# Shaping a minibinder for a GreA/GreB family elongation factor

Let's begin with the surface that the binder covered. On one side, the target's helices offered hydrophobic side chains with positive charges close by. In the middle lay loops with both nonpolar patches and hydrogen-bonding groups, and beyond them was a largely hydrophobic site built mostly from strands.

That surface belonged to a GreA/GreB family elongation factor from Sediminispirochaeta, or possibly one domain of it: MTEKRIVLSRREYEKLWNIIEAMRSSNRLREPYLRHLYDELQAAVVLDEGVLPAGTVTLYAEVAYTNLSTGSRHQASIVFPADQNHDEKRYSIFTPLGAALIGESEHNRTICYAPAGDIPLRIDAITPPVH

Our starting point was this 76-residue minibinder: NSELEAWVHPSPEEIFAVVRALLKEGNPERALRYARRYMRWFREEREEEGEELEEEEERAFSEAFEIISEAIRRSR

Modelled complex:
């Protein structure tokens, strides 16, 4: 099992940090998935140039994953909040699914801390973003 | 699928923070689209369950629209 690490460009890091820090400083990190995301973002690897890590979920990468509770298979991309589009399976990093997948390595298992309870997921494949 | 919907929409807790961040970037129109999209999303999900928005959801959207309105007034 490879350690989870969020990898971001400098601009991405600053945009996400401003959002999560505003939640923290106003005491709005009540959801478990947001508290976990806060901790992971503090340890994020920030890149100034486009060196993509092999087999890691980065923003806008296409991710195939399995819900291990049901066996169902899904595809998603994790994006900024303003770019979420359910019809195109693009989901904000500030959702239970986004927080669970971001920074995970291909073939790893992770936990989605959803409102109805924890859901085990497995990362099946990652396709890096174009450009 | 109702289970997937619960996994992929933001909680009421981050709506205010996201709106503030978009306003800080100088993009009040994008902040307005975000707030309207998620208000519609929450209402549609609640209607399918025969419910109305929760108090915290209503408050989050009210606060978001208030600060967006102030930002738009200042930009004119």
């Amino acid at each position: 099992m490879t350690e989870k690490r969020i990898v971001l460009s400098r601009r991405e890091y600053e945009k996400l940090w401003n959002i999560i820090e505003a939640m923290r400083s106003s005491n709005r990190l009540r959801e478990p998935y947001l508290r976990h995301l806060y901790d992971e973002l503090q340890a994020a690897v920030v890149l100034d140039e486009g060196v993509l890590p092999a087999g890691t979920v980065t923003l806008y990468a296409e991710v195939a994953y399995t819900n291990l509770s049901t066996g169902s298979r899904h595809q998603a991309s994790i994006v900024f909040p303003a770019d979420q589009n359910h019809d195109e399976k693009r989901y904000s990093i500030f959702t239970p699914l986004g927080a669970a997948l971001i920074g995970e390595s291909e073939h790893n298992r992770t936990i989605c801390y959803a409102p109805a309870g924890d859901i085990p997921l497995r990362i099946d494949a990652i396709t890096p973003p174009v450009h | 699928n109702s289970e997937l919907e619960a996994w992929v929409h933001p909680s009421p807790e981050e709506i205010f923070a996201v709106v503030r961040a978009l306003l800080k970037e100088g993009n009040p129109e994008r902040a307005l689209r975000y707030a309207r999209r998620y208000m519609r999303w929450f209402r549609e999900e609640r209607e399918e369950e025969g419910e109305e928005l929760e108090e915290e959801e209503e408050r989050a959207f009210s606060e978001a629209f208030e600060i967006i309105s102030e930002a738009i007034r200042r930009s004119r």

Every structure and binding effect here was computed, and none was measured.

In the starting model, the binder's first helix set W7 against the strand site and target L97. Its second helix ran along target I19 and M23, and its third met the target loop from P81 to H86. Each candidate was compared with the baseline, meaning the best design up to that point.

## Y34I

The first candidate, Y34I in the binder's third helix, was predicted to bind more weakly. The tyrosine had rested against target P81, and with isoleucine the binder could not be placed reliably. Aromatic rings stack well on proline, so a shorter, branched side chain may have been a poor replacement.

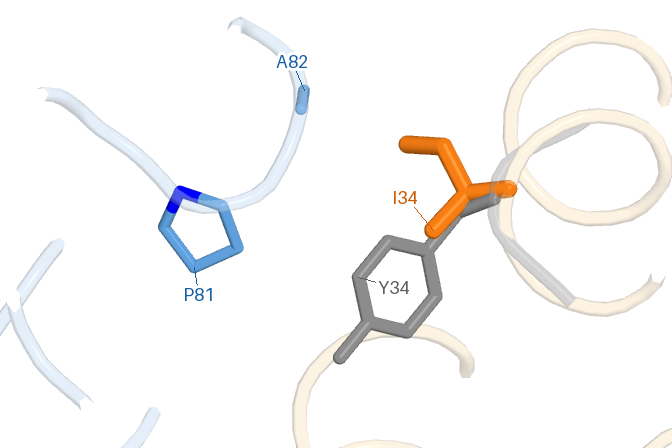
Binder Y34I is shown beside target P81 and A82, with the old side chain gray, the new one orange and target residues blue. Dashes in these pictures mark polar contacts in a single prediction; the description keeps to bonds found in a majority of the models.

## E14P

With E14P, in the second helix, the modelled interaction got weaker. The glutamate had touched target M23 and L34 and hydrogen-bonded to target Y33, whereas the variant had no dependable pose. Proline cannot make that side-chain bond and can strain a helix, and either might have mattered.

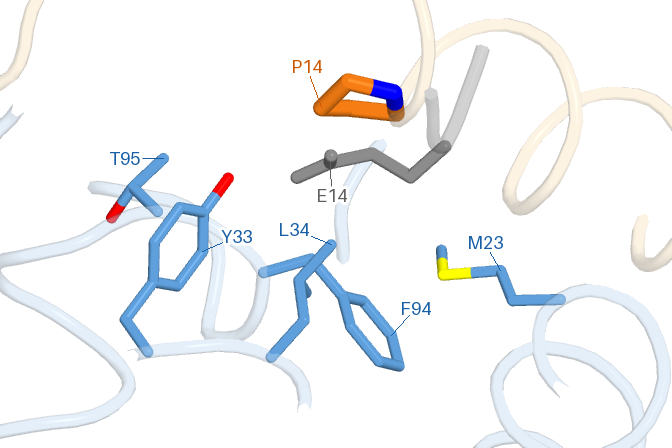
Binder E14P is overlaid on the earlier design's pose, near target M23, Y33 and L34.

## H9N

H9N, in the loop after the binder's first helix, was computed to be unfavorable. The histidine had only grazed target Q84, T95 and P96, yet the asparagine candidate found no convincing placement. Such faint contacts did not explain the result.

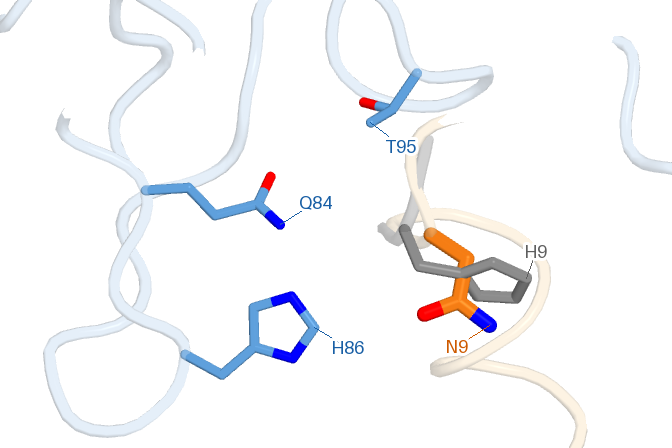
Binder H9N appears with target Q84, H86 and T95.

## A17P/A21F

The paired substitutions A17P/A21F were predicted to diminish binding. On the binder's second helix, A17 had lain against target M23 and A21 against target I19. The new complex was too uncertain to read, so the loss could not be assigned to the rigid proline, the bulky ring or their combination.

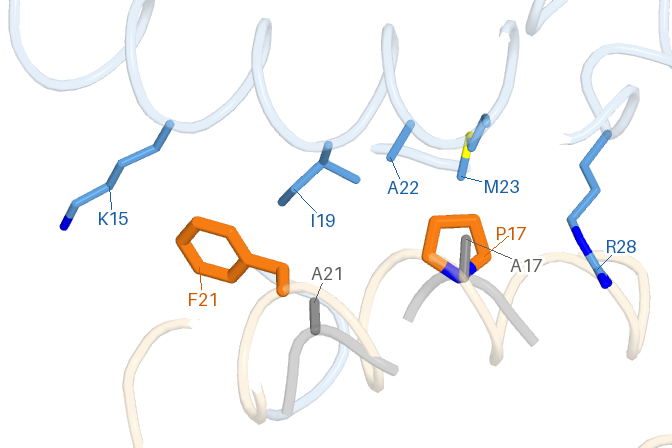
Binder A17P/A21F is drawn among target K15, I19, A22 and M23.

## V8T/E14S

V8T/E14S weakened the modelled interaction. In the first helix, binder V8 had nestled against target H86, Y91 and L97, with a backbone hydrogen bond to target Q84, while binder E14 had reached target Y33. No trustworthy pose emerged. Threonine may have been too polar for that niche, or serine too short to replace glutamate.

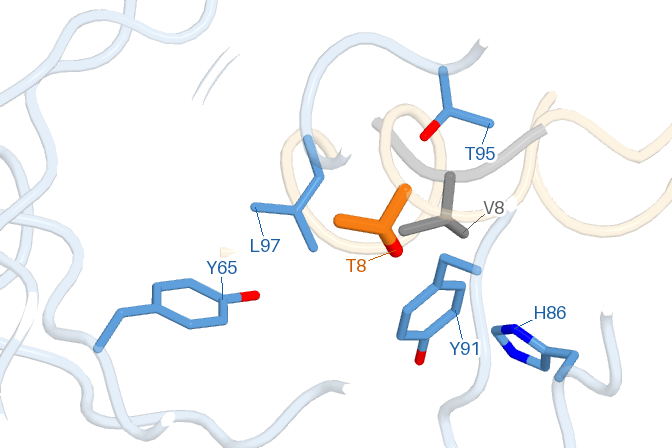
The binder's V8T substitution is shown with target H86, Y91 and L97.

## W41Y

Next, W41Y in the third helix was predicted to bind more weakly. The tryptophan had leaned on target H86, and the tyrosine candidate's position was unresolved. Perhaps the broad indole gave the histidine a surface that a single ring could not match.

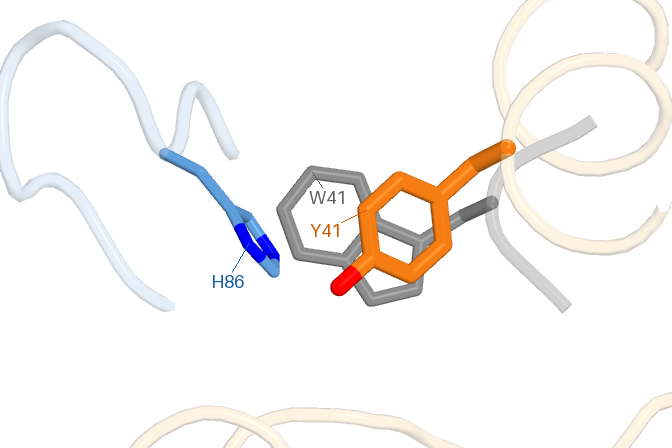
Binder W41Y is seen next to target H86.

## A17M

A17M was computed to be unfavorable. It put a long, flexible side chain where the binder's alanine had met target M23, and left no reliable pose. Methionine often suits hydrophobic neighbors, so the difficulty may have been a shortage of room.

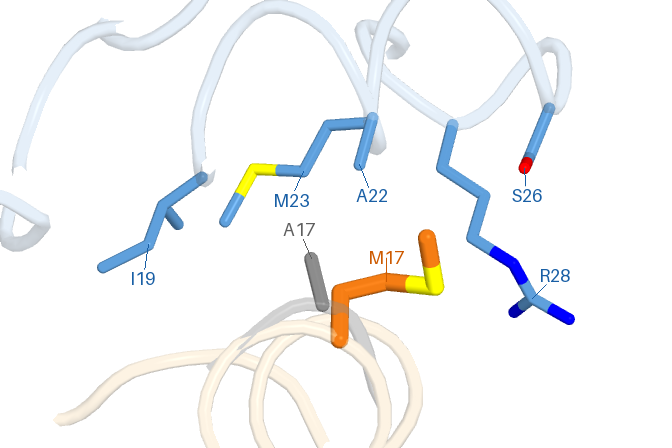
Binder A17M is pictured with target I19, A22, M23 and R28.

## E3V/V8T

For E3V/V8T, both in the first helix, the modelled interaction got weaker. Binder E3 had made no lasting contact, and the candidate could not be confidently positioned. Suspicion again fell on a hydroxyl beside target Y91 and L97, although V8T was never tested alone. The starting design remained the baseline.

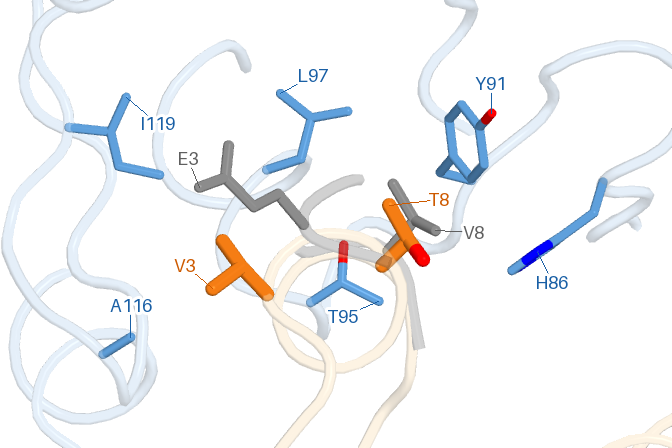
Binder E3V/V8T appears with target H86, Y91, L97 and I119.

## F16I/R30K

The candidate F16I/R30K was predicted to bind far more tightly, and it became the baseline. In the third helix, binder K30 kept the arginine's contact with target A82 and added a salt bridge to target D83. In the second, binder F16 had only brushed target R28, and I16 had no steady partner.

The pose shifted too. Binder N1 now met target H74, binder V8 met target P115, and binder W7 left target N67 and L97 for target Q84. The salt bridge is a tempting explanation, but neither substitution was isolated, and the repositioning may have mattered as much.

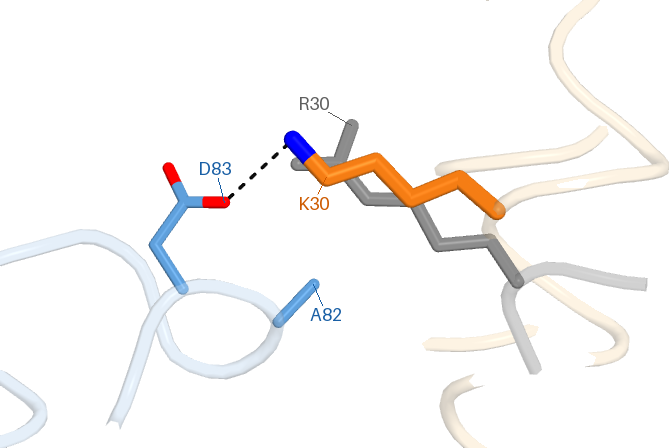
The binder's R30K substitution is shown beside target A82 and D83.

## E25A/Y34I

On that new baseline, E25A/Y34I was computed to be strongly unfavorable. Binder E25, in the second helix, had formed a salt bridge with target K15, and binder Y34 had covered target P81 and A82. No credible pose remained. Y34I had already fared poorly alone, and removing the charge pair may have added to the cost.

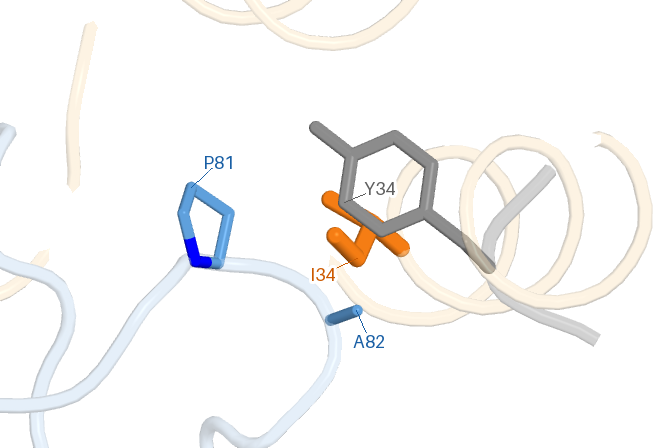
The binder's Y34I substitution is drawn with target P81 and A82.

## R37F/Y38H

R37F/Y38H, in the third helix, was predicted to diminish binding. Binder H38 preserved the tyrosine's hydrogen bond to target Q84. Binder R37, however, had bonded to the backbone of target A82 and Q84, and phenylalanine made no stable contact. Its lack of a side-chain donor was a plausible cause, though contacts also changed elsewhere, including the loss of binder A17 against target I19.

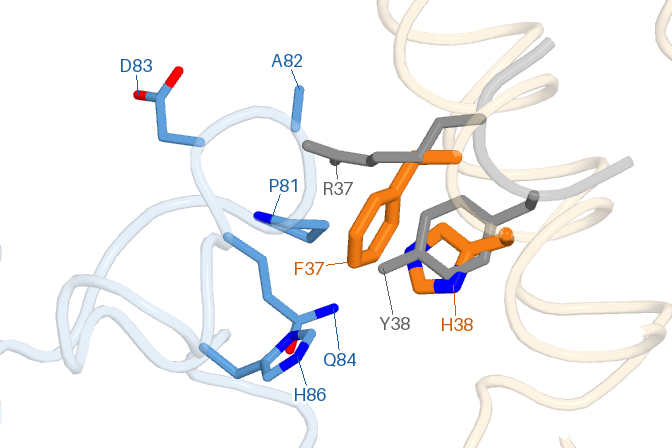
Binder R37F/Y38H is shown along target P81, A82, D83 and Q84.

## N1D/A6L

N1D/A6L left predicted binding essentially unchanged. At the binder's amino terminus, aspartate gave up the contact with target H74. In the first helix, binder A6 had skimmed target T95, P96 and P115, and the larger leucine found no consistent partner. Binder Y34 also lost touch with target P81. Neither substitution was carried forward.

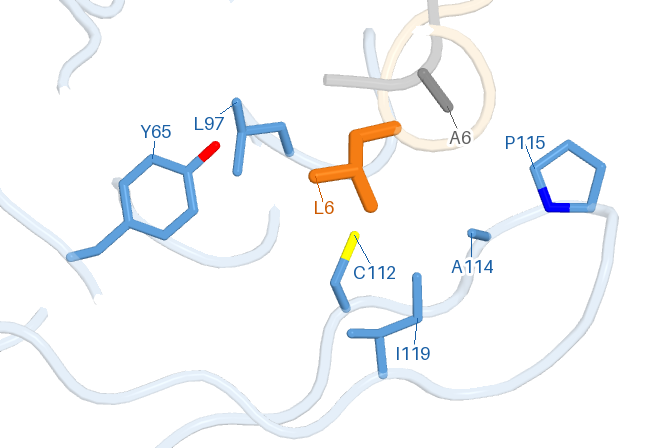
The binder's A6L substitution appears with target L97, A114 and P115.

## N1Q

With N1Q, the modelled interaction got much weaker. The binder's asparagine had touched target H74, and with glutamine, just one methylene longer, the complex became uncertain. The contacts did not account for this, since the previous candidate had lost the same contact at no apparent cost.

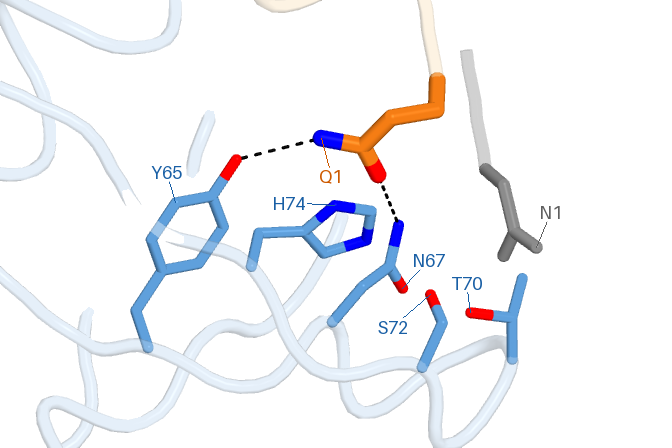
Binder N1Q is pictured with target N67, S72 and H74.

## N1T/R37I

N1T/R37I was predicted to bind far more weakly. Binder T1 had no steady contact, and binder I37 merely grazed target Q84, without the arginine's backbone hydrogen bonds. The pose moved, bringing binder W7 to target L97, C112 and A114, but that did not compensate. Both candidates with a hydrophobic replacement for binder R37 had now lost ground, suggesting that its hydrogen bonds mattered, though each carried another substitution.

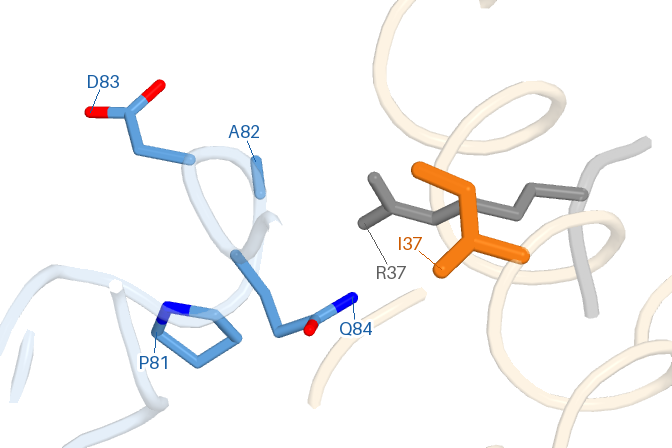
The binder's R37I substitution is seen with target A82, D83 and Q84.

## E13D/A17P

E13D/A17P was predicted to boost binding, and it joined F16I/R30K in the baseline. Binder D13 stayed against target R28, but the salt bridge at this position switched from target R28 to target R30. Binder P17 kept the alanine's contact with target I19 and added target A22.

As the pose shifted, binder W7 regained target N67, target C112 and its backbone hydrogen bond with target L97, while binder N1 left target H74. Notice that A17P had earlier been part of an unfavorable pair. Its compact ring may have suited this helical surface only with the right neighbors, or E13D may have supplied the gain.

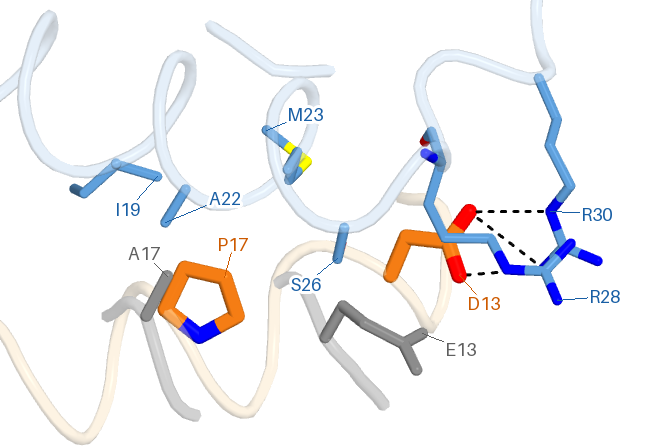
Binder E13D/A17P is shown with target I19, A22, R28 and R30.

## E5L/A21G

E5L/A21G was computed to be highly unfavorable. In the first helix, binder E5 had scarcely reached target H86, whereas binder A21 had sat against target I19. The candidate had no well-defined placement. Glycine removes the methyl group and tends to loosen helices, which might explain the loss, but the leucine could not be excluded.

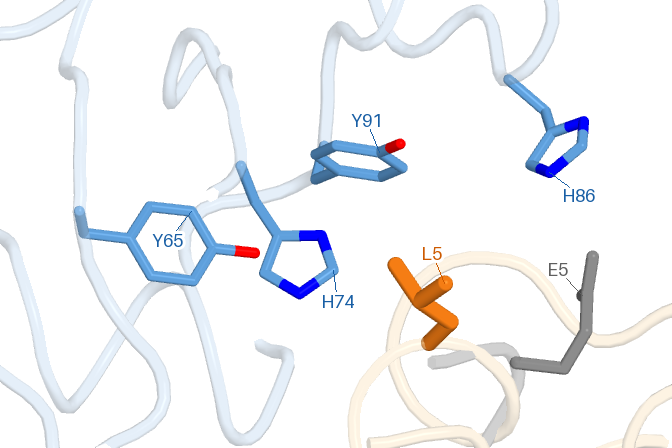
The binder's E5L substitution is drawn with target Y65, H74, H86 and Y91.

## A21F

With A21F alone, the modelled interaction got stronger, and the substitution was kept. The binder's alanine had reached only target I19, while the ring spread across target K15, N18, I19 and F80. It probably buried more nonpolar surface between the target's helix and loop.

Nearby, binder D13 gained a hydrogen bond to the backbone of target R30, binder E14 met target F94, and binder I16 met target R28. In exchange, binder P17 and V18 left target I19, and binder L22 left target A82. A17P/A21F had been unfavorable in the starting design, so the pair's value apparently depended on the other substitutions.

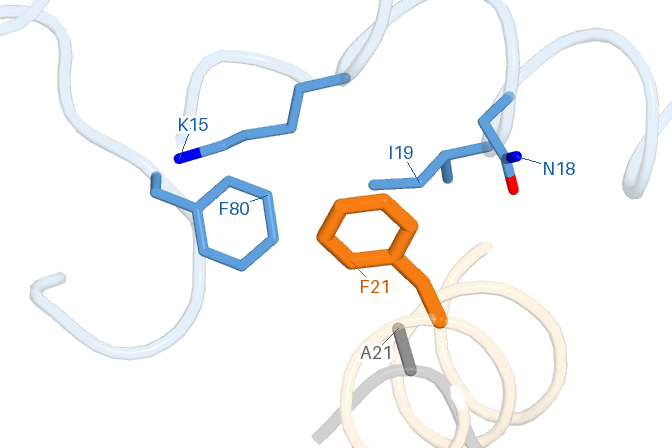
Binder A21F appears among target K15, N18, I19 and F80.

## E13D/F16I/A17P/A21F/R30K

The best design overall carried these five substitutions and was predicted to bind far more tightly than the start, with a confidently modelled interface. Here is its sequence: NSELEAWVHPSPDEIIPVVRFLLKEGNPEKALRYARRYMRWFREEREEEGEELEEEEERAFSEAFEIISEAIRRSR

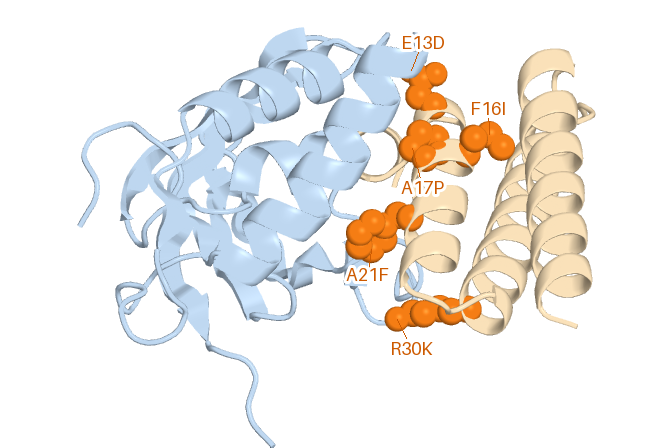
The whole final complex is shown with the target pale blue, the binder pale orange and the side chains that differ from the start as orange spheres.

So what did this target want from a binder? At the strand site, the predictions favored hydrophobic anchors: binder W7, never varied, against target C112, I119 and L121, and binder V8 against target Y91 and L97. Along the target's helices they favored, in the final context, a compact residue at binder position 17 and an aromatic ring at 21. Acidic side chains complemented the target's arginines, with binder D13 and E56 pairing with target R30, and binder E63 with target R28.

Over the target loop from P81 to H86, the predictions favored keeping the binder's aromatic Y34 and W41 and a hydrogen-bond donor like its R37. Binder K30 came with the large gain, although its salt bridge was absent from the final model.

The predictions argued against binder Q1, N9, P14, M17, I34 and Y41. Less certainly, because they came only in pairs, they also disfavored binder T8, G21 and hydrophobic residues at position 37. These preferences could depend on the background, since a pair computed to be unfavorable at the start ended up in the best design.